Student: The target is a DUF4154 domain-containing protein from Azospira.

Target sequence: MRRCLLLLCCWPLWALANPPSEAAVKAALVANLANYAEWGEGNWSVRHTLICVAGRGPVVDSLLALDSQTLLGRRIGVSPRSRPAEARDCQVLFLGDAPGRSQGDWDLEWTQALATAPVLTVCEGEDLVSQGCMVGLAREGTQVAFDVNLAALRRANIRLSAHLLRLARTIYGRPR

Starting minibinder: SSPAQRAIRAQSRQNQAEVRQYYKDLIAEKDSQIGSEIDKAEVRQVLLNQKFIALTILRRQAEMALEAVRAAEA

Co-folded model of the target and the binder:
Amino acid sequence: MRRCLLLLCCWPLWALANPPSEAAVKAALVANLANYAEWGEGNWSVRHTLICVAGRGPVVDSLLALDSQTLLGRRIGVSPRSRPAEARDCQVLFLGDAPGRSQGDWDLEWTQALATAPVLTVCEGEDLVSQGCMVGLAREGTQVAFDVNLAALRRANIRLSAHLLRLARTIYGRPR
Amino acid sequence: SSPAQRAIRAQSRQNQAEVRQYYKDLIAEKDSQIGSEIDKAEVRQVLLNQKFIALTILRRQAEMALEAVRAAEA
Repeated sequence: MRRCLLLLCCWPLWALANPPSEAAVKAALVANLANYAEWGEGNWSVRHTLICVAGRGPVVDSLLALDSQTLLGRRIGVSPRSRPAEARDCQVLFLGDAPGRSQGDWDLEWTQALATAPVLTVCEGEDLVSQGCMVGLAREGTQVAFDVNLAALRRANIRLSAHLLRLARTIYGRPR
Repeated sequence: SSPAQRAIRAQSRQNQAEVRQYYKDLIAEKDSQIGSEIDKAEVRQVLLNQKFIALTILRRQAEMALEAVRAAEA
């Protein structure tokens, strides 16, 4: 029997699964949310934006490149977080690839812990409602898109601009 | 004043009221159109800001890669 164990060891896996330009677009979308969100209870500085990242992956790496940059008159900080309790000071939290765990279980651990915190939670995947995230990165054809859960946003007292919402692929949790 | 003069003045007031209402309606229509164009521009601005941020990320990644190459050459 011949062994073919050289499959993925010779190539960087991130180059095949998530091209750099796509990851940069996703990270830009995440960072741009801070420009179009209002947090009802945090008196967040207009000169200061804290974006947190949890887990790993190309989008996390792309977001980290924004650390210490000034965008649209705001200083941007990008900071890793290892535990949900450490993320309560974040304006935006992006959930990347789970470290050695089921993605769904890991996402829920974070989003359940932060469900009523004034933290805008963002994940990847097609089912943000079951993941508990407020915003989910998605695709529309070959383009990066996003979905929104308004019910999740209301629980955290966060509002998104109507102009941003017009660009969403799917909006869940509309008021009755 | 004569009945004919009162009728002329009443018609004039009615005509003026109709002209005022016409221009009130026209102003409301133009305010609506202006609002619509501003809203469209704001949506386009969201996408422009996203593009700017994406380019900033790519520029920063290139800068960090260049720094790493220069450090390896030393």

Every structure and binding outcome here is predicted, not measured.

Does the binder mutant p.Val46Leu, p.Ile53Val, p.Gln61Ala retain, exceed or fall short of its parent's binding? Val46 touches target Asn32, Tyr36, His163, Leu164 and Leu167; Ile53 touches target Ala28, Ala31, Asn32, Leu66 and Leu71; Gln61 hydrogen-bonds to target Ser62. All three sit in helix 2.

Tutor: Its predicted binding falls far short. Leu46 loses target Asn32 and His163, Val53 loses Ala31 and Asn32, and Ala61 loses the hydrogen bond. Any of these losses could matter.

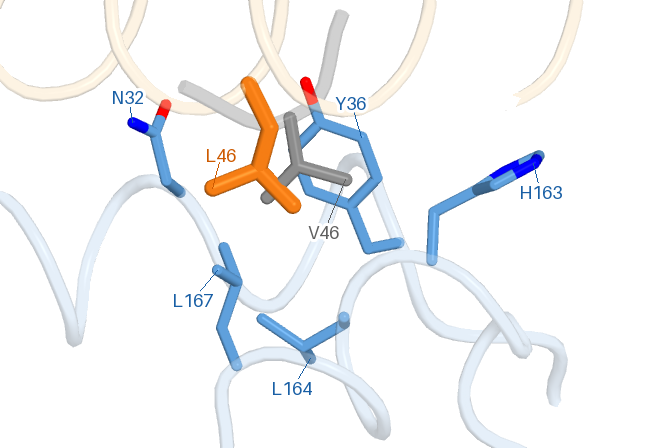
Binder p.Val46Leu, old side chain gray and new orange, with target Asn32, Tyr36, His163, Leu164 and Leu167 in blue. Only one of the repeated predictions is pictured each time, with dashes for its possible hydrogen bonds; the description keeps to bonds found in a majority of the models.

Student: Would p.Glu42Gln, p.Gln50Ser, p.Arg60Phe bind better or worse? Glu42 meets target His163, Gln50 meets Ala28 and Leu29, and Arg60 meets Ala65 and Gln69.

Tutor: Worse; predicted binding drops. Gln42 keeps target His163, Ser50 trades its packing for a hydrogen bond to Asn32, and Phe60 keeps only Ala65. Binder Val46 also loses target Leu164. The new bond may not repay the lost packing.

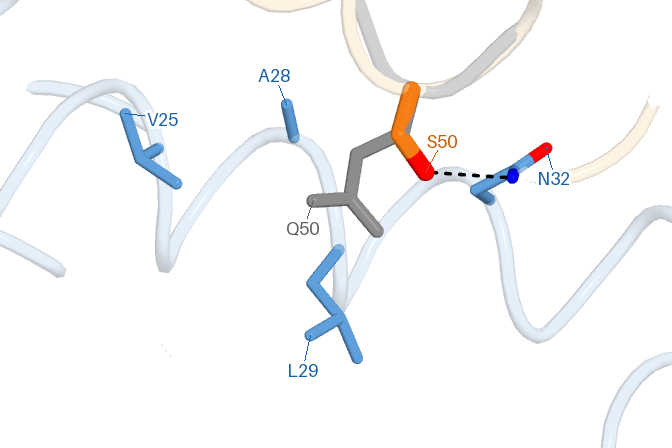
Binder p.Gln50Ser beside target Ala28, Leu29 and Asn32.

Student: How does p.Gln45Met, p.Arg60Met, p.Met64Lys compare? Gln45 grazes target Tyr36, Arg60 lies against Ala65 and Gln69, and Met64 brushes Ala65.

Tutor: It is predicted to bind about as well as the parent, which stays. Met45 and Met60 preserve those contacts, while Lys64 has no stable partner. Arg60's charge seems dispensable.

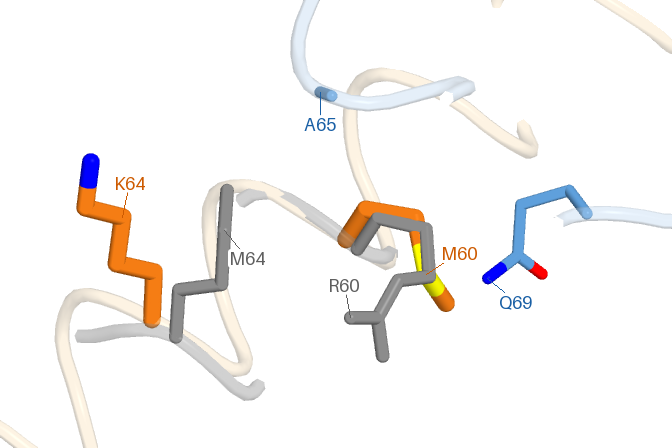
Binder p.Arg60Met and p.Met64Lys near target Ala65 and Gln69.

Student: Does p.Asp39Thr, p.Asn49Glu, p.Ile57Ser match, beat or trail the parent? Asp39 bonds to target His163 and Arg166; Asn49 hydrogen-bonds to Tyr36 and touches Leu72; Ile57 covers Ala24, Ala27, Ala28, Ser62 and Leu66.

Tutor: It trails badly in predicted binding, with no reliable placement on the target. Serine may be too small and polar for Ile57's largely hydrophobic patch, and threonine cannot replace Asp39's salt bridge.

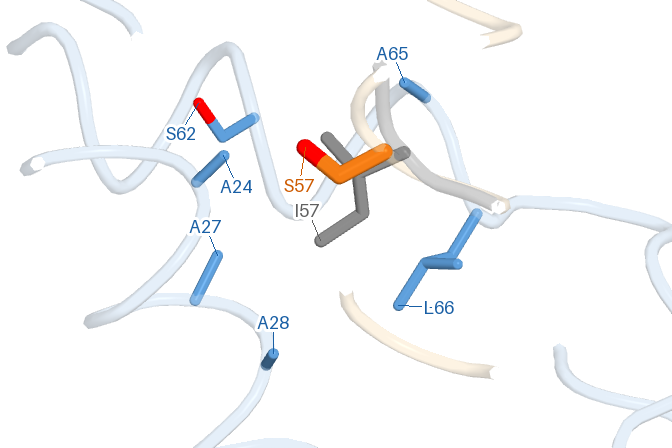
Binder p.Ile57Ser, overlaid on the parent's pose, near target Ala24, Ala27 and Leu66.

Student: I'm considering ordering p.Glu42Lys, p.Val46Ala, p.Asn49Phe. Glu42 touches target His163, Val46 sits among Tyr36, His163, Leu164 and Leu167, and Asn49 contacts Tyr36 and Leu72. Better or worse?

Tutor: Better; predicted binding improves, and this becomes the parent. Lys42 keeps target His163, Ala46 keeps only Tyr36, and Phe49 rests on Asn35 and Leu72. Binder Asp39 and Val43 lose contacts, but in helix 1, Glu18 and Val19 gain target Ser21, and Tyr22 gains target Val25. The aromatic ring against leucine may help, though no edit is isolated.

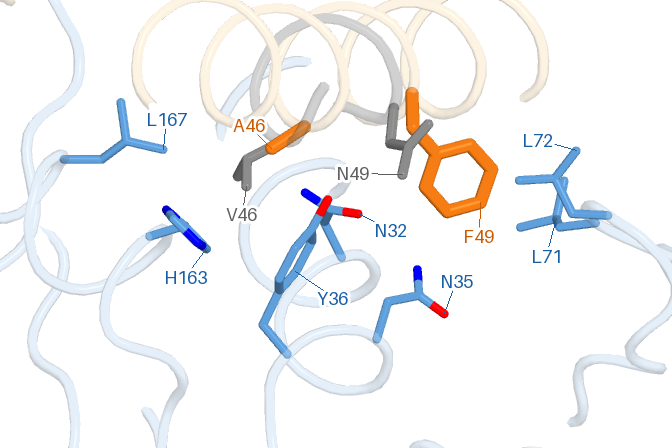
Binder p.Val46Ala and p.Asn49Phe with target Asn35, Tyr36 and Leu72.

Student: Describe the binding of p.Glu18Thr, p.Val19Leu, p.Ile53Glu. Glu18 and Val19 contact target Ser21, and Ile53's partners include Ala28, Ala31 and Leu66.

Tutor: It is expected to bind far more weakly, and its position is uncertain. Burying glutamate's charge among nonpolar side chains is probably costly.

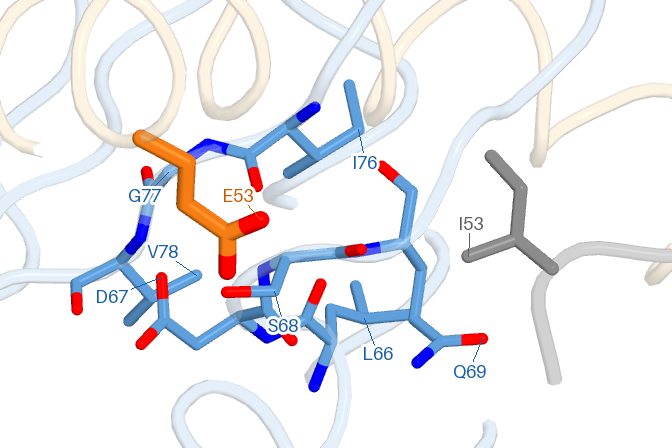
Binder p.Ile53Glu, overlaid on the parent's pose, near target Leu66, Gln69 and Ile76.

Student: Does p.Tyr23Phe, p.Ile57Pro, p.Leu58Asn keep, gain or lose affinity? Tyr23 touches target Val25, Ile57 covers Ala24, Ala27, Ser62 and Leu66, and Leu58 meets Ala24.

Tutor: It loses much of its predicted affinity, and no dependable complex emerges. Proline likely disturbs helix 2, while asparagine puts a polar group at a hydrophobic contact.

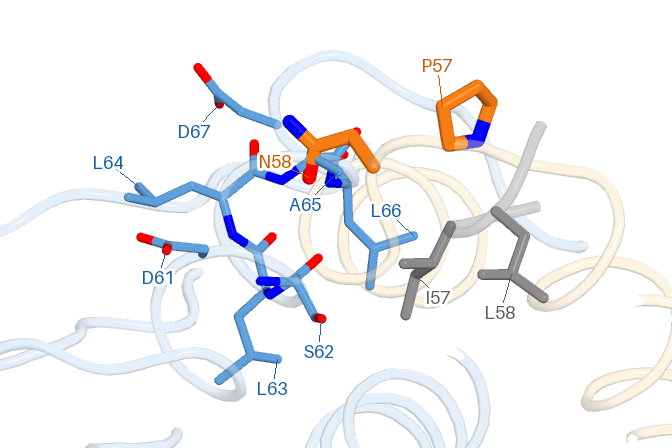
Binder p.Ile57Pro and p.Leu58Asn, overlaid on the parent's pose, near target Ser62 and Leu66.

Student: Is p.Pro3Ala, p.Gln50Glu, p.Phe52Lys a better or worse choice? Pro3 has no lasting contact, Gln50 touches target Ala28, Leu29 and Asn32, and Phe52 touches Leu71.

Tutor: Much worse; predicted binding drops sharply, leaving the contacts unclear. Both new charges plausibly clash with mostly nonpolar surroundings.

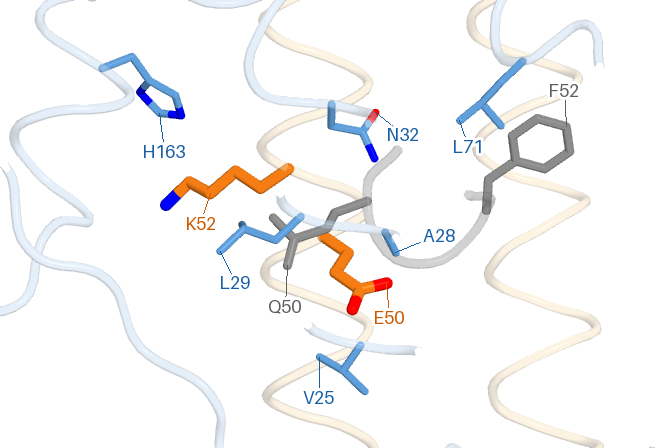
Binder p.Gln50Glu and p.Phe52Lys with target Ala28, Leu29, Asn32 and Leu71.

Student: How does p.Tyr22Trp, p.Leu47Gln, p.Thr56Ser bind? Tyr22 touches target Val25 and Gln143 and hydrogen-bonds to Val144's backbone. Leu47 meets target Leu167, and Thr56 skims Leu66, Gln69 and Leu71.

Tutor: Far more weakly, by prediction, with no trustworthy arrangement. Tryptophan lacks tyrosine's hydroxyl and glutamine is a poor partner for leucine, so either could contribute.

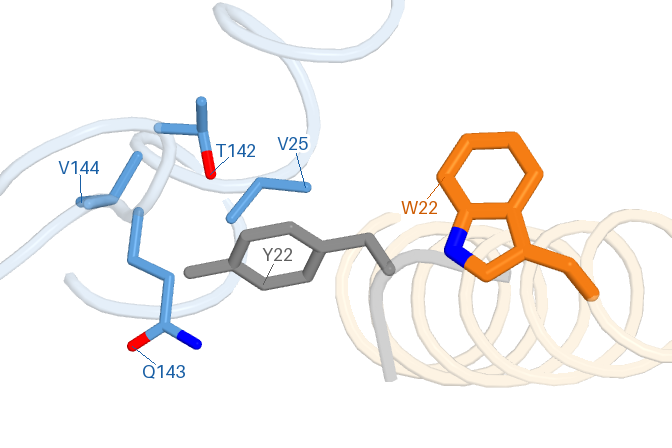
Binder p.Tyr22Trp, overlaid on the parent's pose, near target Val25, Gln143 and Val144.

Student: Does p.Glu29Arg, p.Ile34Leu, p.Ala46Ile retain, exceed or fall short of the parent's binding? Glu29 in helix 1 hydrogen-bonds to target Gln143, Ile34 in the loop grazes target Arg166, and Ala46 touches target Tyr36.

Tutor: It is predicted to exceed it, and becomes the parent. Arg29 keeps the hydrogen bond and adds a salt bridge to target Glu140; Leu34 has no stable partner. Ile46 reaches target Tyr36, His163, Leu164 and Leu167, with a backbone hydrogen bond to Asn32. Binder Asp39 and Val43 regain contacts too. Charge pairing and fuller hydrophobic packing may both help.

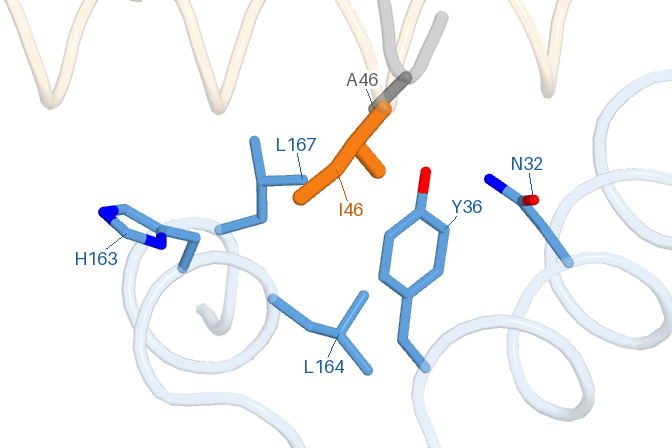
Binder p.Ala46Ile among target Tyr36, His163, Leu164 and Leu167.

Student: Would ordering p.Arg29Met, p.Leu47Ala, p.Ala72Arg give me better or worse binding? Arg29 pairs with target Glu140 and Gln143, Leu47 meets Leu167, and Ala72 has no regular partner.

Tutor: Far worse in the prediction, which leaves the interface unresolved. Methionine cannot form the salt bridge, and alanine may not reach target Leu167.

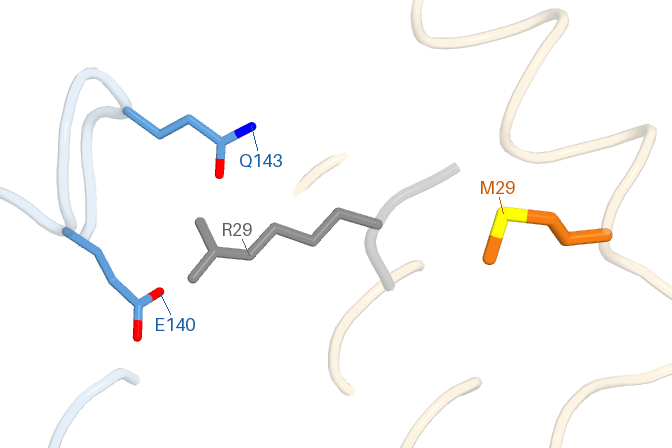
Binder p.Arg29Met, overlaid on the parent's pose, near target Glu140 and Gln143.

Student: How does p.Arg29His, p.Gln50Ile, p.Ile57Phe compare? Arg29 bonds to target Glu140 and Gln143; Gln50 touches Ala28, Leu29 and Asn32; Ile57 covers Ala24, Ala27, Ser62 and Leu66.

Tutor: Its modelled binding is much weaker. His29 loses both partners, Ile50 keeps all three, and Phe57 loses target Ala27 and Leu66. Binder Glu18, Asp39 and Phe49 also shed contacts. Histidine may be too short, and phenylalanine too bulky.

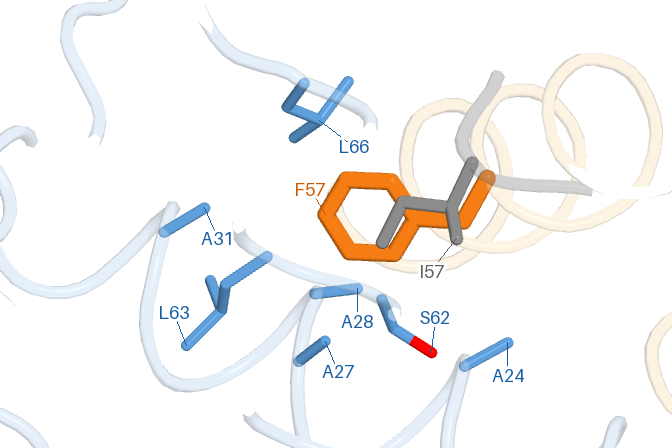
Binder p.Ile57Phe with target Ala24, Ala27, Ser62 and Leu66.

Student: Does p.Gln45Glu, p.Ile46Val, p.Gln50Glu match, beat or trail the parent? Gln45 brushes target Tyr36, Ile46 spans the patch around Tyr36 and Leu167, and Gln50 meets Ala28, Leu29 and Asn32.

Tutor: Its computed binding trails far behind, without a convincing pose. Both mutants with Glu50 fare poorly, suggesting the charge is unwelcome, though neither isolates it.

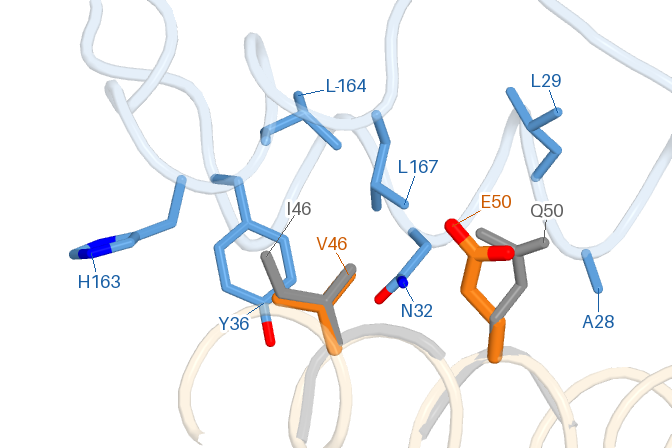
Binder p.Ile46Val and p.Gln50Glu, overlaid on the parent's pose, near target Leu29, Asn32 and Tyr36.

Student: Is p.Asn15Asp, p.Arg29Glu, p.Ile46Val better or worse? Asn15 touches target Pro20, Arg29 bonds to Glu140 and Gln143, and Ile46's partners include Tyr36 and Leu167.

Tutor: Much worse; predicted binding drops and placement is unreliable. Glu29 could repel target Glu140, yet the starting binder docks with both Glu29 and Val46, so the contacts don't fully explain this.

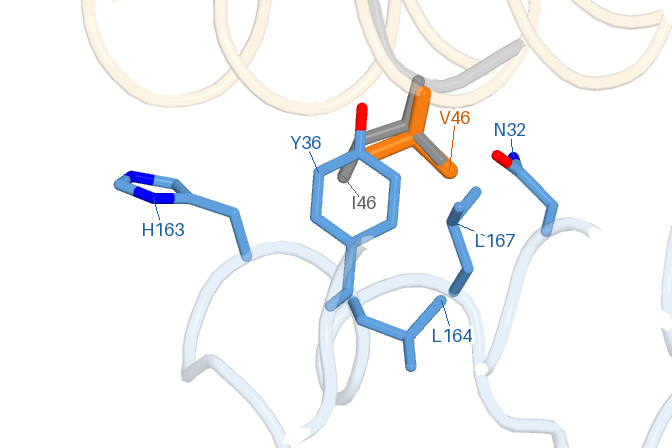
Binder p.Ile46Val, overlaid on the parent's pose, near target Tyr36, Leu164 and Leu167.

Student: Describe the binding of p.Asp39Asn, p.Leu47Gly, p.Ile57Lys. Asp39 bonds to target His163 and Arg166, Leu47 meets Leu167, and Ile57 covers the patch around Ala24 and Leu66.

Tutor: It is predicted to bind far more weakly, with no settled geometry. Plausible causes are a lost salt bridge, a helix loosened by glycine and a buried lysine.

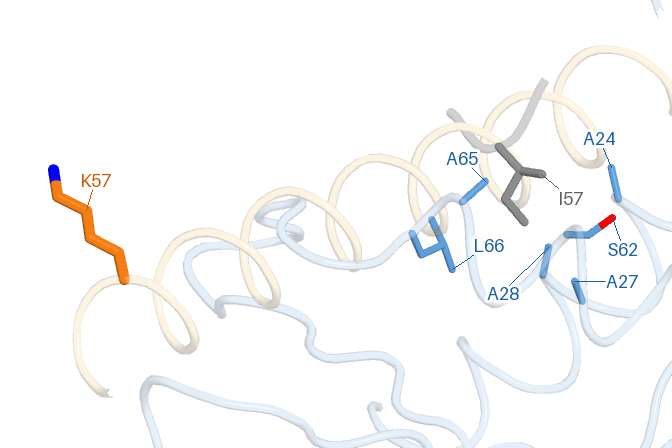
Binder p.Ile57Lys, overlaid on the parent's pose, near target Ala24, Ser62 and Leu66.

Student: Does p.Tyr23Glu, p.Gln45His, p.Ile46Thr keep, gain or lose affinity? Tyr23 rests on target Val25, Gln45 skims Tyr36, and Ile46 nestles against Tyr36, His163, Leu164 and Leu167.

Tutor: It loses heavily in predicted affinity, and its contacts are uncertain. Glutamate and threonine probably bring too much polarity to these surfaces.

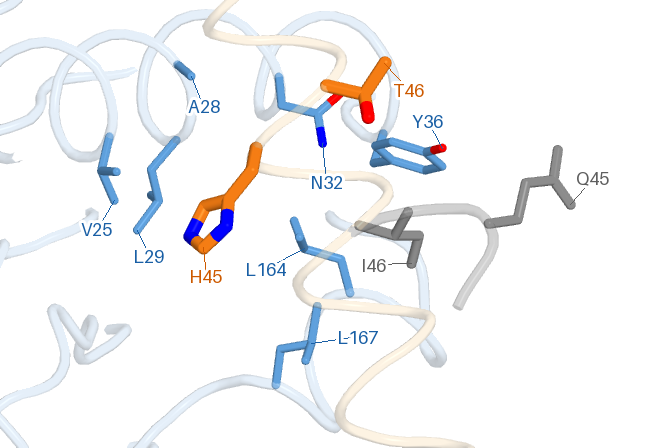
Binder p.Ile46Thr and p.Gln45His, overlaid on the parent's pose, near target Tyr36, Leu164 and Leu167.

Student: Which design is best overall?

Tutor: The one carrying p.Glu29Arg, p.Ile34Leu, p.Glu42Lys, p.Val46Ile and p.Asn49Phe. It is predicted to bind far better than the start, with a confidently modelled interface.

Final sequence: SSPAQRAIRAQSRQNQAEVRQYYKDLIARKDSQLGSEIDKAKVRQILLFQKFIALTILRRQAEMALEAVRAAEA

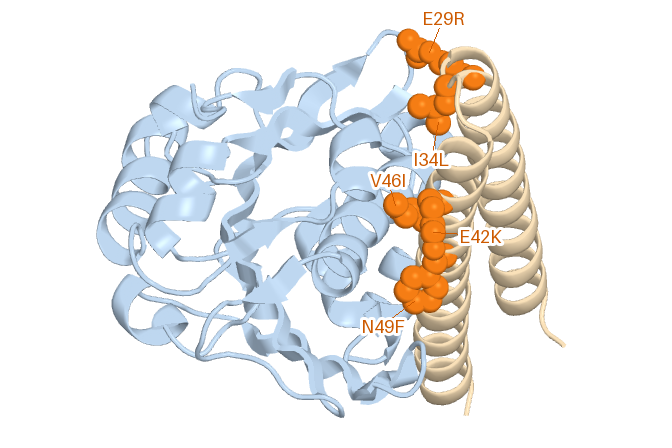
The final complex, target pale blue and binder pale orange, with side chains that differ from the start as orange spheres.

Student: What does this target want from a binder?

Tutor: The predictions favor a hydrophobic face on helix 2: Ile46 and Leu47 around target Leu167, Phe49 and Phe52 on target Leu72 and Leu71, and Ile53 and Ile57 against the target's alanines and Leu66. They also favor complementary charges, with Arg29 facing target Glu140 and Asp39 facing target Arg166, and helix 1's Tyr22 and Tyr23 on target Val25.

Because the edits come in groups, each preference is an inference. The predictions argue against charges at binder positions 50, 52, 53 and 57, small or polar replacements for Leu47, and serine, proline or a bulky ring in place of Ile57.